# A nanobody against methylated-DNA--protein-cysteine methyltransferase

The starting design was a nanobody (VHH) set against helices and adjoining loops of methylated-DNA--protein-cysteine methyltransferase, a DNA repair protein. All structures and outcomes here were computed, and none was tested by experiment.

Target sequence: MMYSTYEPTLIAPLVLGSEDGTSLCACQFTSGRDAAKFCWDGAERSDQAPVFCQARSWLDRYFAGEAPDPTRLCLAPRGTTFQQAVWEALLTIPYGQTVTYGWVARRVSDMRGSRTSPRAVGGAVGANPIGIIVPCHRVVGADGSLTGFGGGIKAKVALLEHEGVALTGLTVPTRGTAL

Starting design: QVQLVESGGGLVQAGGSLRLSCAASGLTNSLYAMAWFRRAPGKEREFVAAITLALGTTYYADSVKGRFTISRDHAKNTVSLQMNSLRPEDTAVYYCAATRELMYERLGLPSLYDYWGQGTRVTVSA

Modelled complex:
């Protein structure tokens, strides 16, 4: 396991992870619940690995206000086939748009040819190891709720505002453990 | 509008190898998967392999598993098919196809695919 970092001004630093130096398996928030999602102890820091140079270039464009194509990166997130289907569905959400968990469940059901539990979809969205690039921040509750984001509500709001999403009609929690 | 251009076809002896490439151009941001199909003389189009463009998940027809490898170049919208241990039965015109829909159970069906290349001929001599 190799890692590097990315330090945007908009949000807390990100940890980039790769198993092979050519495919990205993690882009982890250092904020919210995700700060403890993976232990990087014993991982080799490798700032010059091609995968991290490519990921940082992509992130530079993203934070500069562009809508870079995530399929230009070699993405290899670890997960079950169900999780992979959910993450494939997330990658179809356009920059600057949001969808509901119900929308994601319907899309995954169509992709798999079988019914999908909305609760299971929520779990898989939260398990996304490649934040921002696989755009789990673009998923909101049916009532516009912004809860359930592993990078924390502040990061989610910042990313959505950055993409030009109008926050009117979205619910920004101010208290509770679901932040 | 998407255009697909295949290359790399040719004549090869049984047991040999060949690498096909397919370059996609135009409005490619709507594509979710690419595939190879083949048509032998007098037969219907047959699924060979598919790859998803976001996460790189691969699917193969049983007849080619272990011999063919589909891959993609992430910097370019290019998909390749490495064909090893070729047999005379692999003789066909190979077509690249691309879809704006991602339906895993339908990846082997030509009707899923919106865009098609003109094909590249592969001949495997005994």
């Amino acid at each position: 396991m190799m890692y590097s970092t990315y330090e945007p001004t908009l949000i807390a630093p990100l940890v980039l992870g790769s198993e092979d130096g050519t495919s990205l398996c993690a882009c982890q928030f250092t904020s919210g619940r995700d700060a403890a999602k993976f232990c990087w102890d014993g991982a080799e820091r490798s700032d010059q690995a091609p995968v991290f140079c490519q990921a940082r270039s992509w992130l530079d464009r993203y934070f500069a206000g562009e809508a870079p194509d995530p399929t230009r990166l070699c993405l290899a997130p670890r997960g079950t086939t169900f999780q992979q289907a959910v993450w494939e569905a997330l990658l179809t959400i356009p920059y600057g748009q949001t969808v509901t968990y119900g929308w994601v469940a319907r899309r995954v059901s169509d992709m798999r040819g079988s019914r999908t539990s909305p609760r299971a979809v929520g779990g898989a969205v939260g398990a996304n190891p490649i934040g921002i690039i696989v755009p789990c921040h673009r998923v909101v509750g049916a009532d516009g709720s912004l809860t359930g984001f592993g990078g924390g509500i502040k990061a989610k709001v910042a990313l959505l505002e950055h993409e030009g999403v109008a926050l009117t009609g979205l619910t920004v929690p101010t208290r509770g453990t679901a932040l | 509008q998407v255009q697909l251009v295949e290359s790399g076809g040719g004549l090869v002896q049984a047991g040999g190898s060949l690498r096909l490439s397919c370059a996609a151009s135009g409005l490619t941001n709507s594509l979710y998967a690419m595939a190879w199909f083949r048509r032998a003389p007098g037969k219907e189009r047959e699924f060979v392999a598919a790859i998803t463009l976001a996460l790189g998940t691969t699917y193969y027809a049983d007849s080619v598993k272990g011999r063919f490898t589909i891959s993609r170049d992430h910097a370019k919208n290019t998909v390749s098919l490495q064909m090893n241990s070729l047999r005379p039965e692999d003789t066909a015109v190979y077509y690249c196809a691309a879809t704006r829909e991602l339906m895993y159970e339908r990846l082997g069906l030509p009707s899923l695919y919106d865009y098609w290349g003109q094909g590249t001929r592969v001949t495997v001599s005994a």

Residues are numbered sequentially along each chain, without an antibody numbering scheme. In the binder's CDR2, L55 lay in a largely hydrophobic patch formed by target L75, P77, W87, E88 and L91, with a backbone hydrogen bond to E88. Nearby, binder T52 hydrogen-bonded to target E88, and binder A54 touched target L91.

In CDR3, L102, Y104 and E105 together covered target A85, E88, M111 and R112. Y32 of CDR1 rested on target T92, while framework H74 met target L73 and C74. Each mutant was made from, and compared with, the best design so far, called the incumbent.

## The CDR2 tip and the CDR3 face

L55Y, in CDR2, ranked far worse than the start. The leucine had fitted among the target's nonpolar side chains, whereas the tyrosine mutant could not be placed reliably. Burying a hydroxyl group in that patch may have been costly.

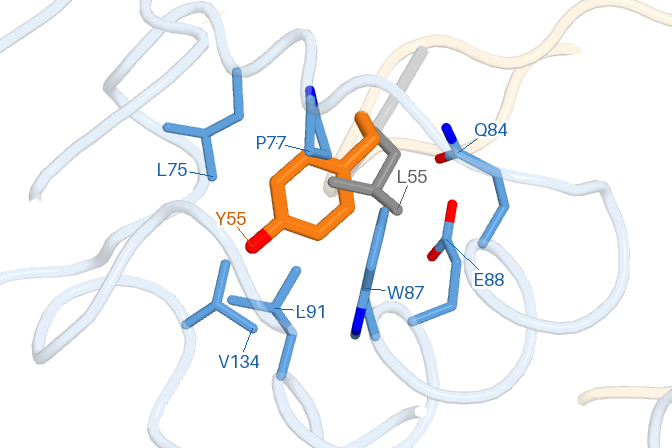
L55Y laid onto the earlier pose near target L75, P77, W87 and L91, with the old side chain gray, the new one orange and target residues blue. Each close-up shows one of several predicted models, with close polar atoms joined by dashes; the description keeps to bonds found in a majority of the models.

The CDR3 pair L102D and E105R also ranked far worse, and left the binding mode unresolved. Binder L102 had leaned on target E88 and M111, and binder E105 on target R112. The edits would put aspartate near glutamate and arginine near arginine, so repulsion at either site was plausible.

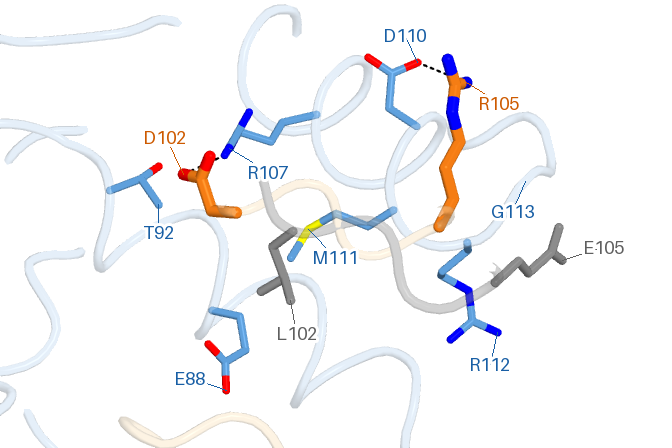
L102D and E105R with target E88, R107, M111 and R112.

L102I with E105D ranked far worse too, and gave no dependable complex. Both edits kept the chemical class of their side chain. Isoleucine branches closer to the backbone and aspartate is shorter, so the fit against target M111 or R112 may have suffered, but the two effects were not separated.

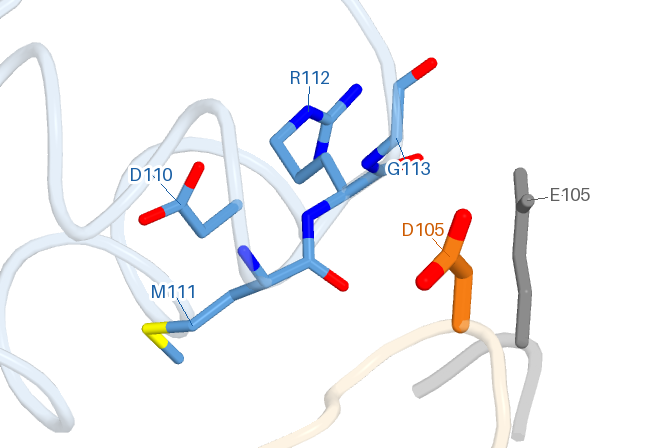
E105D beside target D110, M111 and R112.

Back in CDR2, L55I ranked worse, a smaller drop than with tyrosine. Its position on the target was uncertain. Since isoleucine is about as hydrophobic as leucine, the result suggested that the patch around target W87 was sensitive to shape as well.

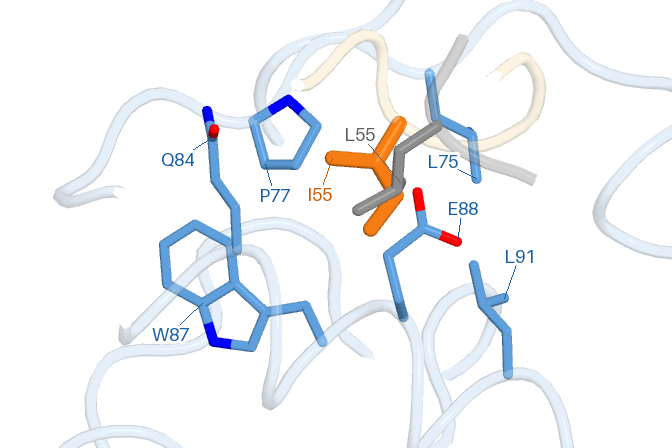
L55I among target L75, P77, W87 and L91.

## CDR1 beside target T92

Y32L ranked far better and became the incumbent. This CDR1 residue rested on target T92 both before and after the edit, so the contacts did not explain the size of the gain. A smaller aliphatic side chain may simply have sat more comfortably against the helix.

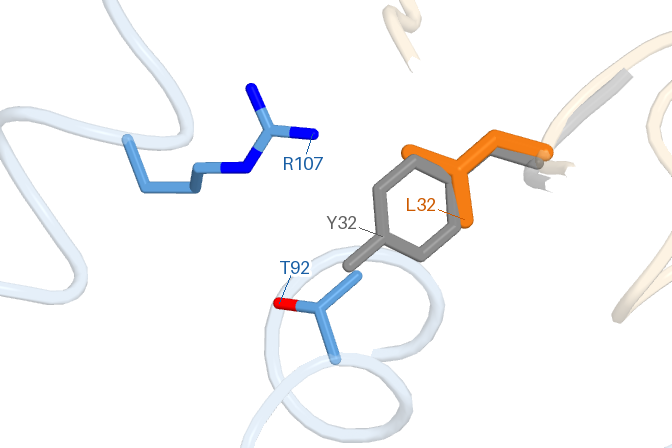
Y32L with target T92 and R107.

## CDR2 and CDR3 around target E88

With L32 carried forward, the CDR2 edit T52R ranked far worse. The arginine replaced threonine's hydrogen bond to target E88 with a salt bridge, but its surroundings shifted. Binder A54 moved from target L91 to E88, binder T57 picked up target Q84, and framework R72 and H74 lost their hydrogen bonds to the backbone of target T71 and L73. In this setting, accommodating the long side chain seemed to cost more than the charge pair returned.

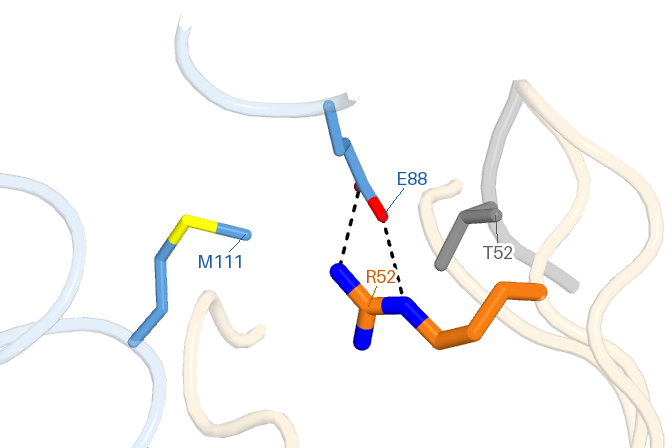
T52R with target E88 and M111.

Combining L53I in CDR2 with L102D in CDR3 gave a mutant that ranked far worse and had no trustworthy placement. Binder L53 had only grazed target T71, while binder L102 had lain against target E88 and M111. An aspartate next to E88 was the likelier cause, although L102D was never tried alone.

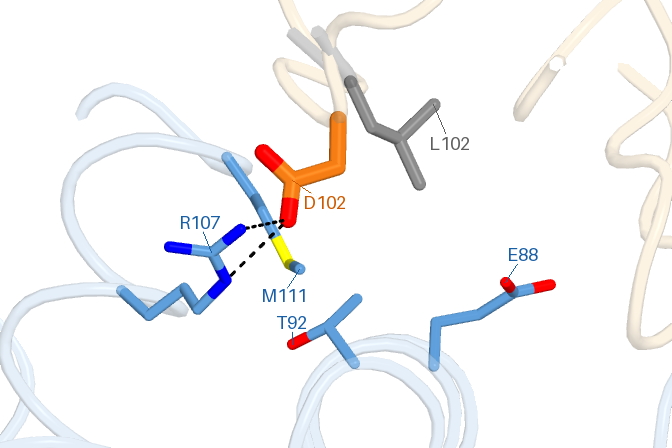
L102D near target E88, T92, R107 and M111.

T52I ranked far worse than the incumbent. Isoleucine still touched target E88 but had no hydroxyl to keep the hydrogen bond. The target's carboxylate apparently favored a polar partner at this position.

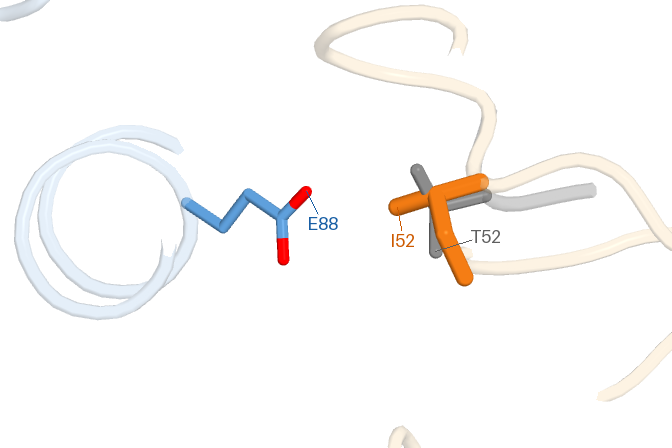
T52I next to target E88.

The L55R mutant ranked far worse, with no well-defined way of sitting on the target. In the incumbent, binder L55 contacted target L75, P77, Q84, W87, E88 and L91. Even with E88 nearby, a long, charged side chain was probably a poor match for so nonpolar a site.

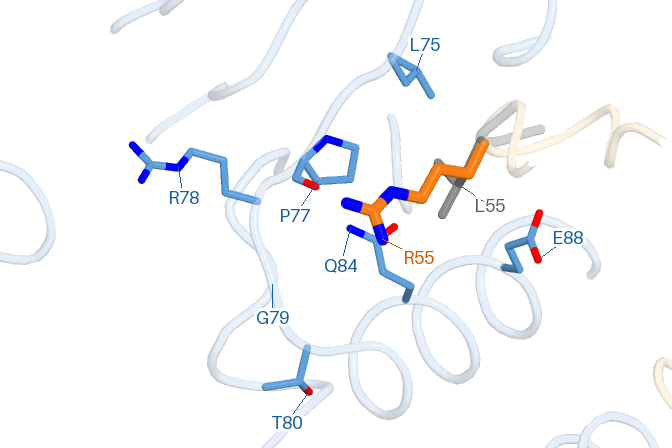
L55R laid onto the earlier pose, with target L75, P77, Q84 and E88.

L55P likewise ranked far worse, and its contacts could not be read with confidence. Proline has less reach than leucine and restricts the backbone, so it could have underfilled the patch or bent the CDR2 tip.

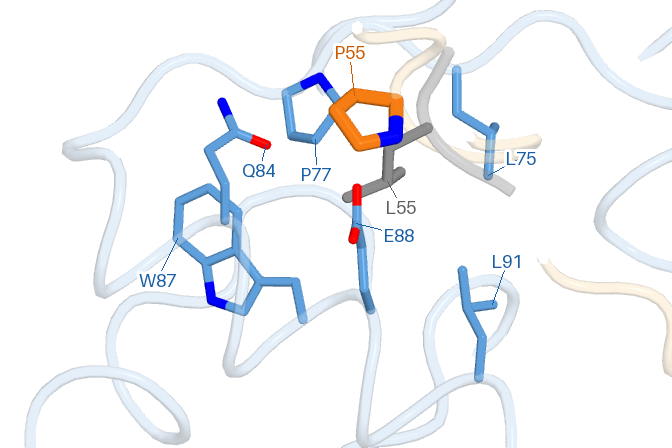
L55P with target L75, P77, W87 and L91.

Together, T52R and A54G ranked far worse. Here the arginine touched target E88 without forming a salt bridge, and the glycine only brushed target L91, where alanine had packed. CDR3 shifted too: L102 traded target E88 for R107, E105 gained a backbone hydrogen bond with target M111, and Y104 lost its contact with target A85 and its hydrogen bond to E88. Removing the neighboring methyl group did not rescue the arginine.

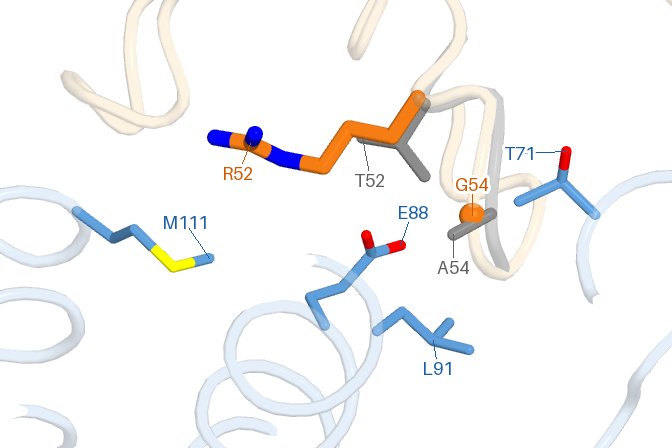
A54G and T52R with target T71, E88, L91 and M111.

In CDR3, Y104D ranked far worse and yielded no reliable arrangement of the two proteins. The incumbent's tyrosine had spanned target A85, M111 and R112, hydrogen-bonded to E88 and paired its backbone with that of M111. Aspartate lacks the ring's broad surface and would bring a negative charge toward E88, either of which could account for the drop.

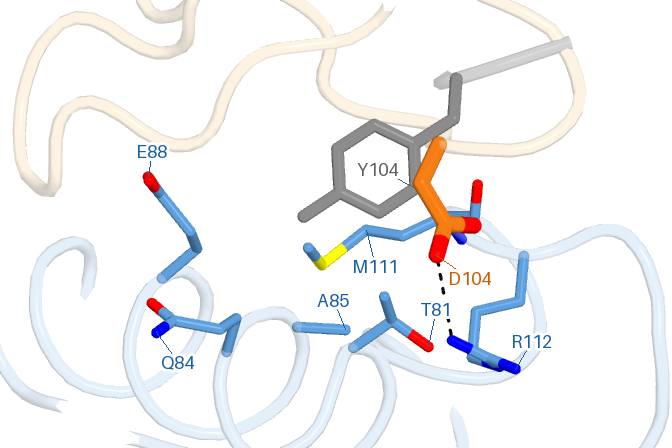
Y104D near target A85, E88, M111 and R112.

## The hydrophobic patch and its neighbors

S30G in CDR1 with L55F in CDR2 ranked better, and both edits entered the incumbent. Binder position 30 made no lasting target contact as either residue, while F55 met the same target residues as the leucine had. Binder A54 shifted from target L91 to E88, binder Y104 added packing on E88, and binder T52 drew away from it. Framework H74 gained contact with target R72.

The phenyl ring may have filled the patch more fully without tyrosine's polar hydroxyl. However, tyrosine had been tried in a different background, and glycine could have altered the CDR1 loop, so the gain belonged to the pair.

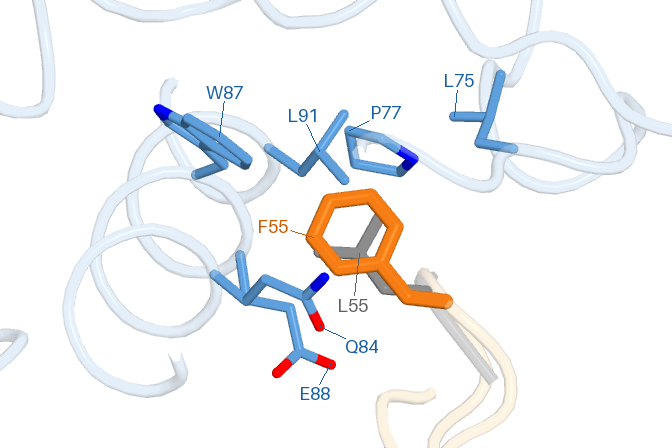
L55F among target L75, P77, Q84, W87, E88 and L91.

Made on this new incumbent, T52R ranked better and was kept. The threonine had by now been only in marginal contact with target E88. Arginine reached it with a salt bridge, and framework N77 gained contact with target R72.

The same edit had formed that bridge earlier and ranked far worse, but this time no contacts were lost elsewhere. G30 and F55 may have seated the binder so that a longer side chain fitted. The value of the edit thus depended on the rest of the sequence.

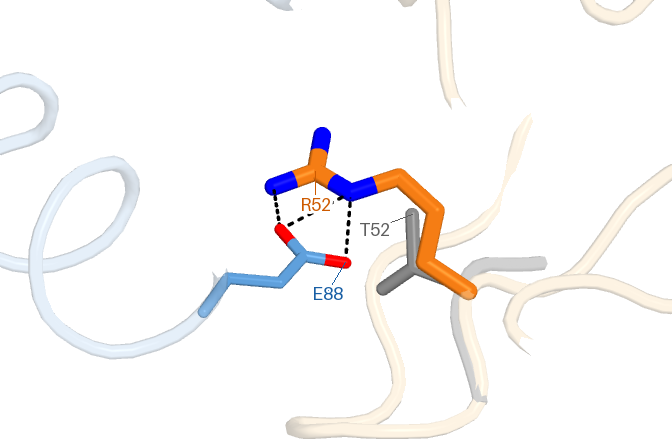
T52R beside target E88.

F55T ranked far worse, leaving the binder without a clear position on the target. The ring had stretched from target L75 and P77 to W87 and L91, and a small, polar threonine probably could not cover that surface.

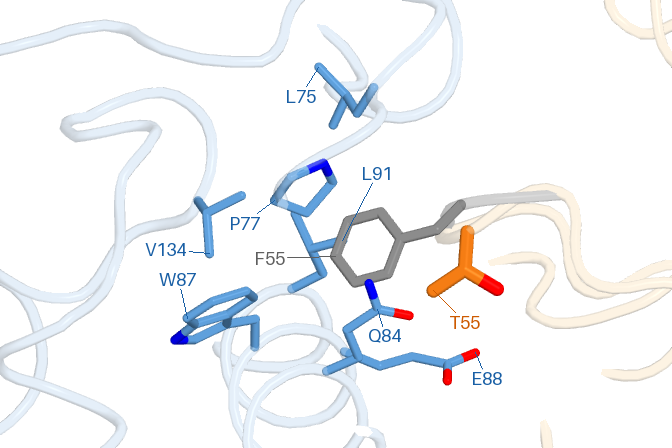
F55T laid onto the earlier pose near target L75, P77, W87 and L91.

## CDR1 and CDR3 on the helices

The double mutant carrying L32K and Y104L ranked far worse. The lysine only skimmed target E88 and T92, where leucine had rested on T92. Binder L104 kept the packing and backbone hydrogen bond with target M111 but lost tyrosine's contacts with A85, E88 and R112.

Elsewhere, binder N29 left target D69 and framework R72 left target T71. New contacts from binder H74, L102 and E105 to target T71, R107 and R112, respectively, did not compensate. Both edited sites lost packing, so neither could be blamed alone.

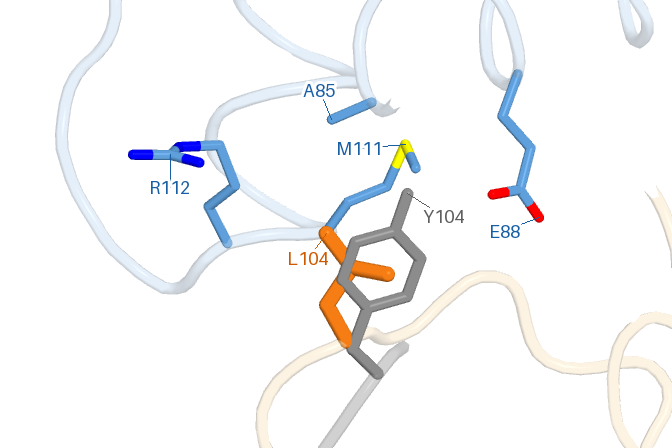
Y104L with target A85, E88, M111 and R112.

## The whole interface

The best design of the series carried S30G, Y32L, T52R and L55F. It ranked far better than the start, and its interface was predicted with confidence.

Final design: QVQLVESGGGLVQAGGSLRLSCAASGLTNGLLAMAWFRRAPGKEREFVAAIRLAFGTTYYADSVKGRFTISRDHAKNTVSLQMNSLRPEDTAVYYCAATRELMYERLGLPSLYDYWGQGTRVTVSA

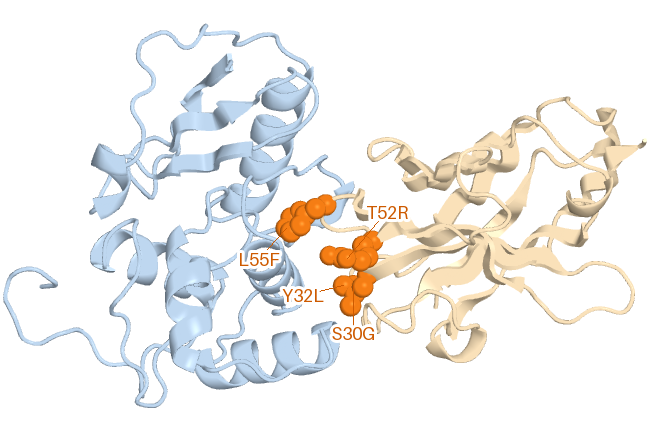
The final complex, with the target pale blue, the binder pale orange and the side chains that differ from the start as orange spheres.

The predictions favored a sizeable nonpolar side chain at binder position 55, against target L75, P77, W87 and L91. Leucine served, and phenylalanine together with G30 ranked better. Leucine was preferred to tyrosine at position 32, against target T92. Position 52 did best with a polar partner for target E88: threonine alongside L55, and arginine once G30 and F55 were present.

In CDR3, the favored designs kept a hydrophobic L102 and an aromatic, hydrogen-bonding Y104 over target E88 and M111, though L102 was only changed alongside other edits. Binder N29 and framework R72, H74, A75 and N77 met the target stretch from D69 to C74, but their preferences went untested.

The predictions disfavored polar, charged, β-branched or proline residues at position 55, a nonpolar isoleucine at 52, loss of the ring at 104, and new acidic side chains facing target E88.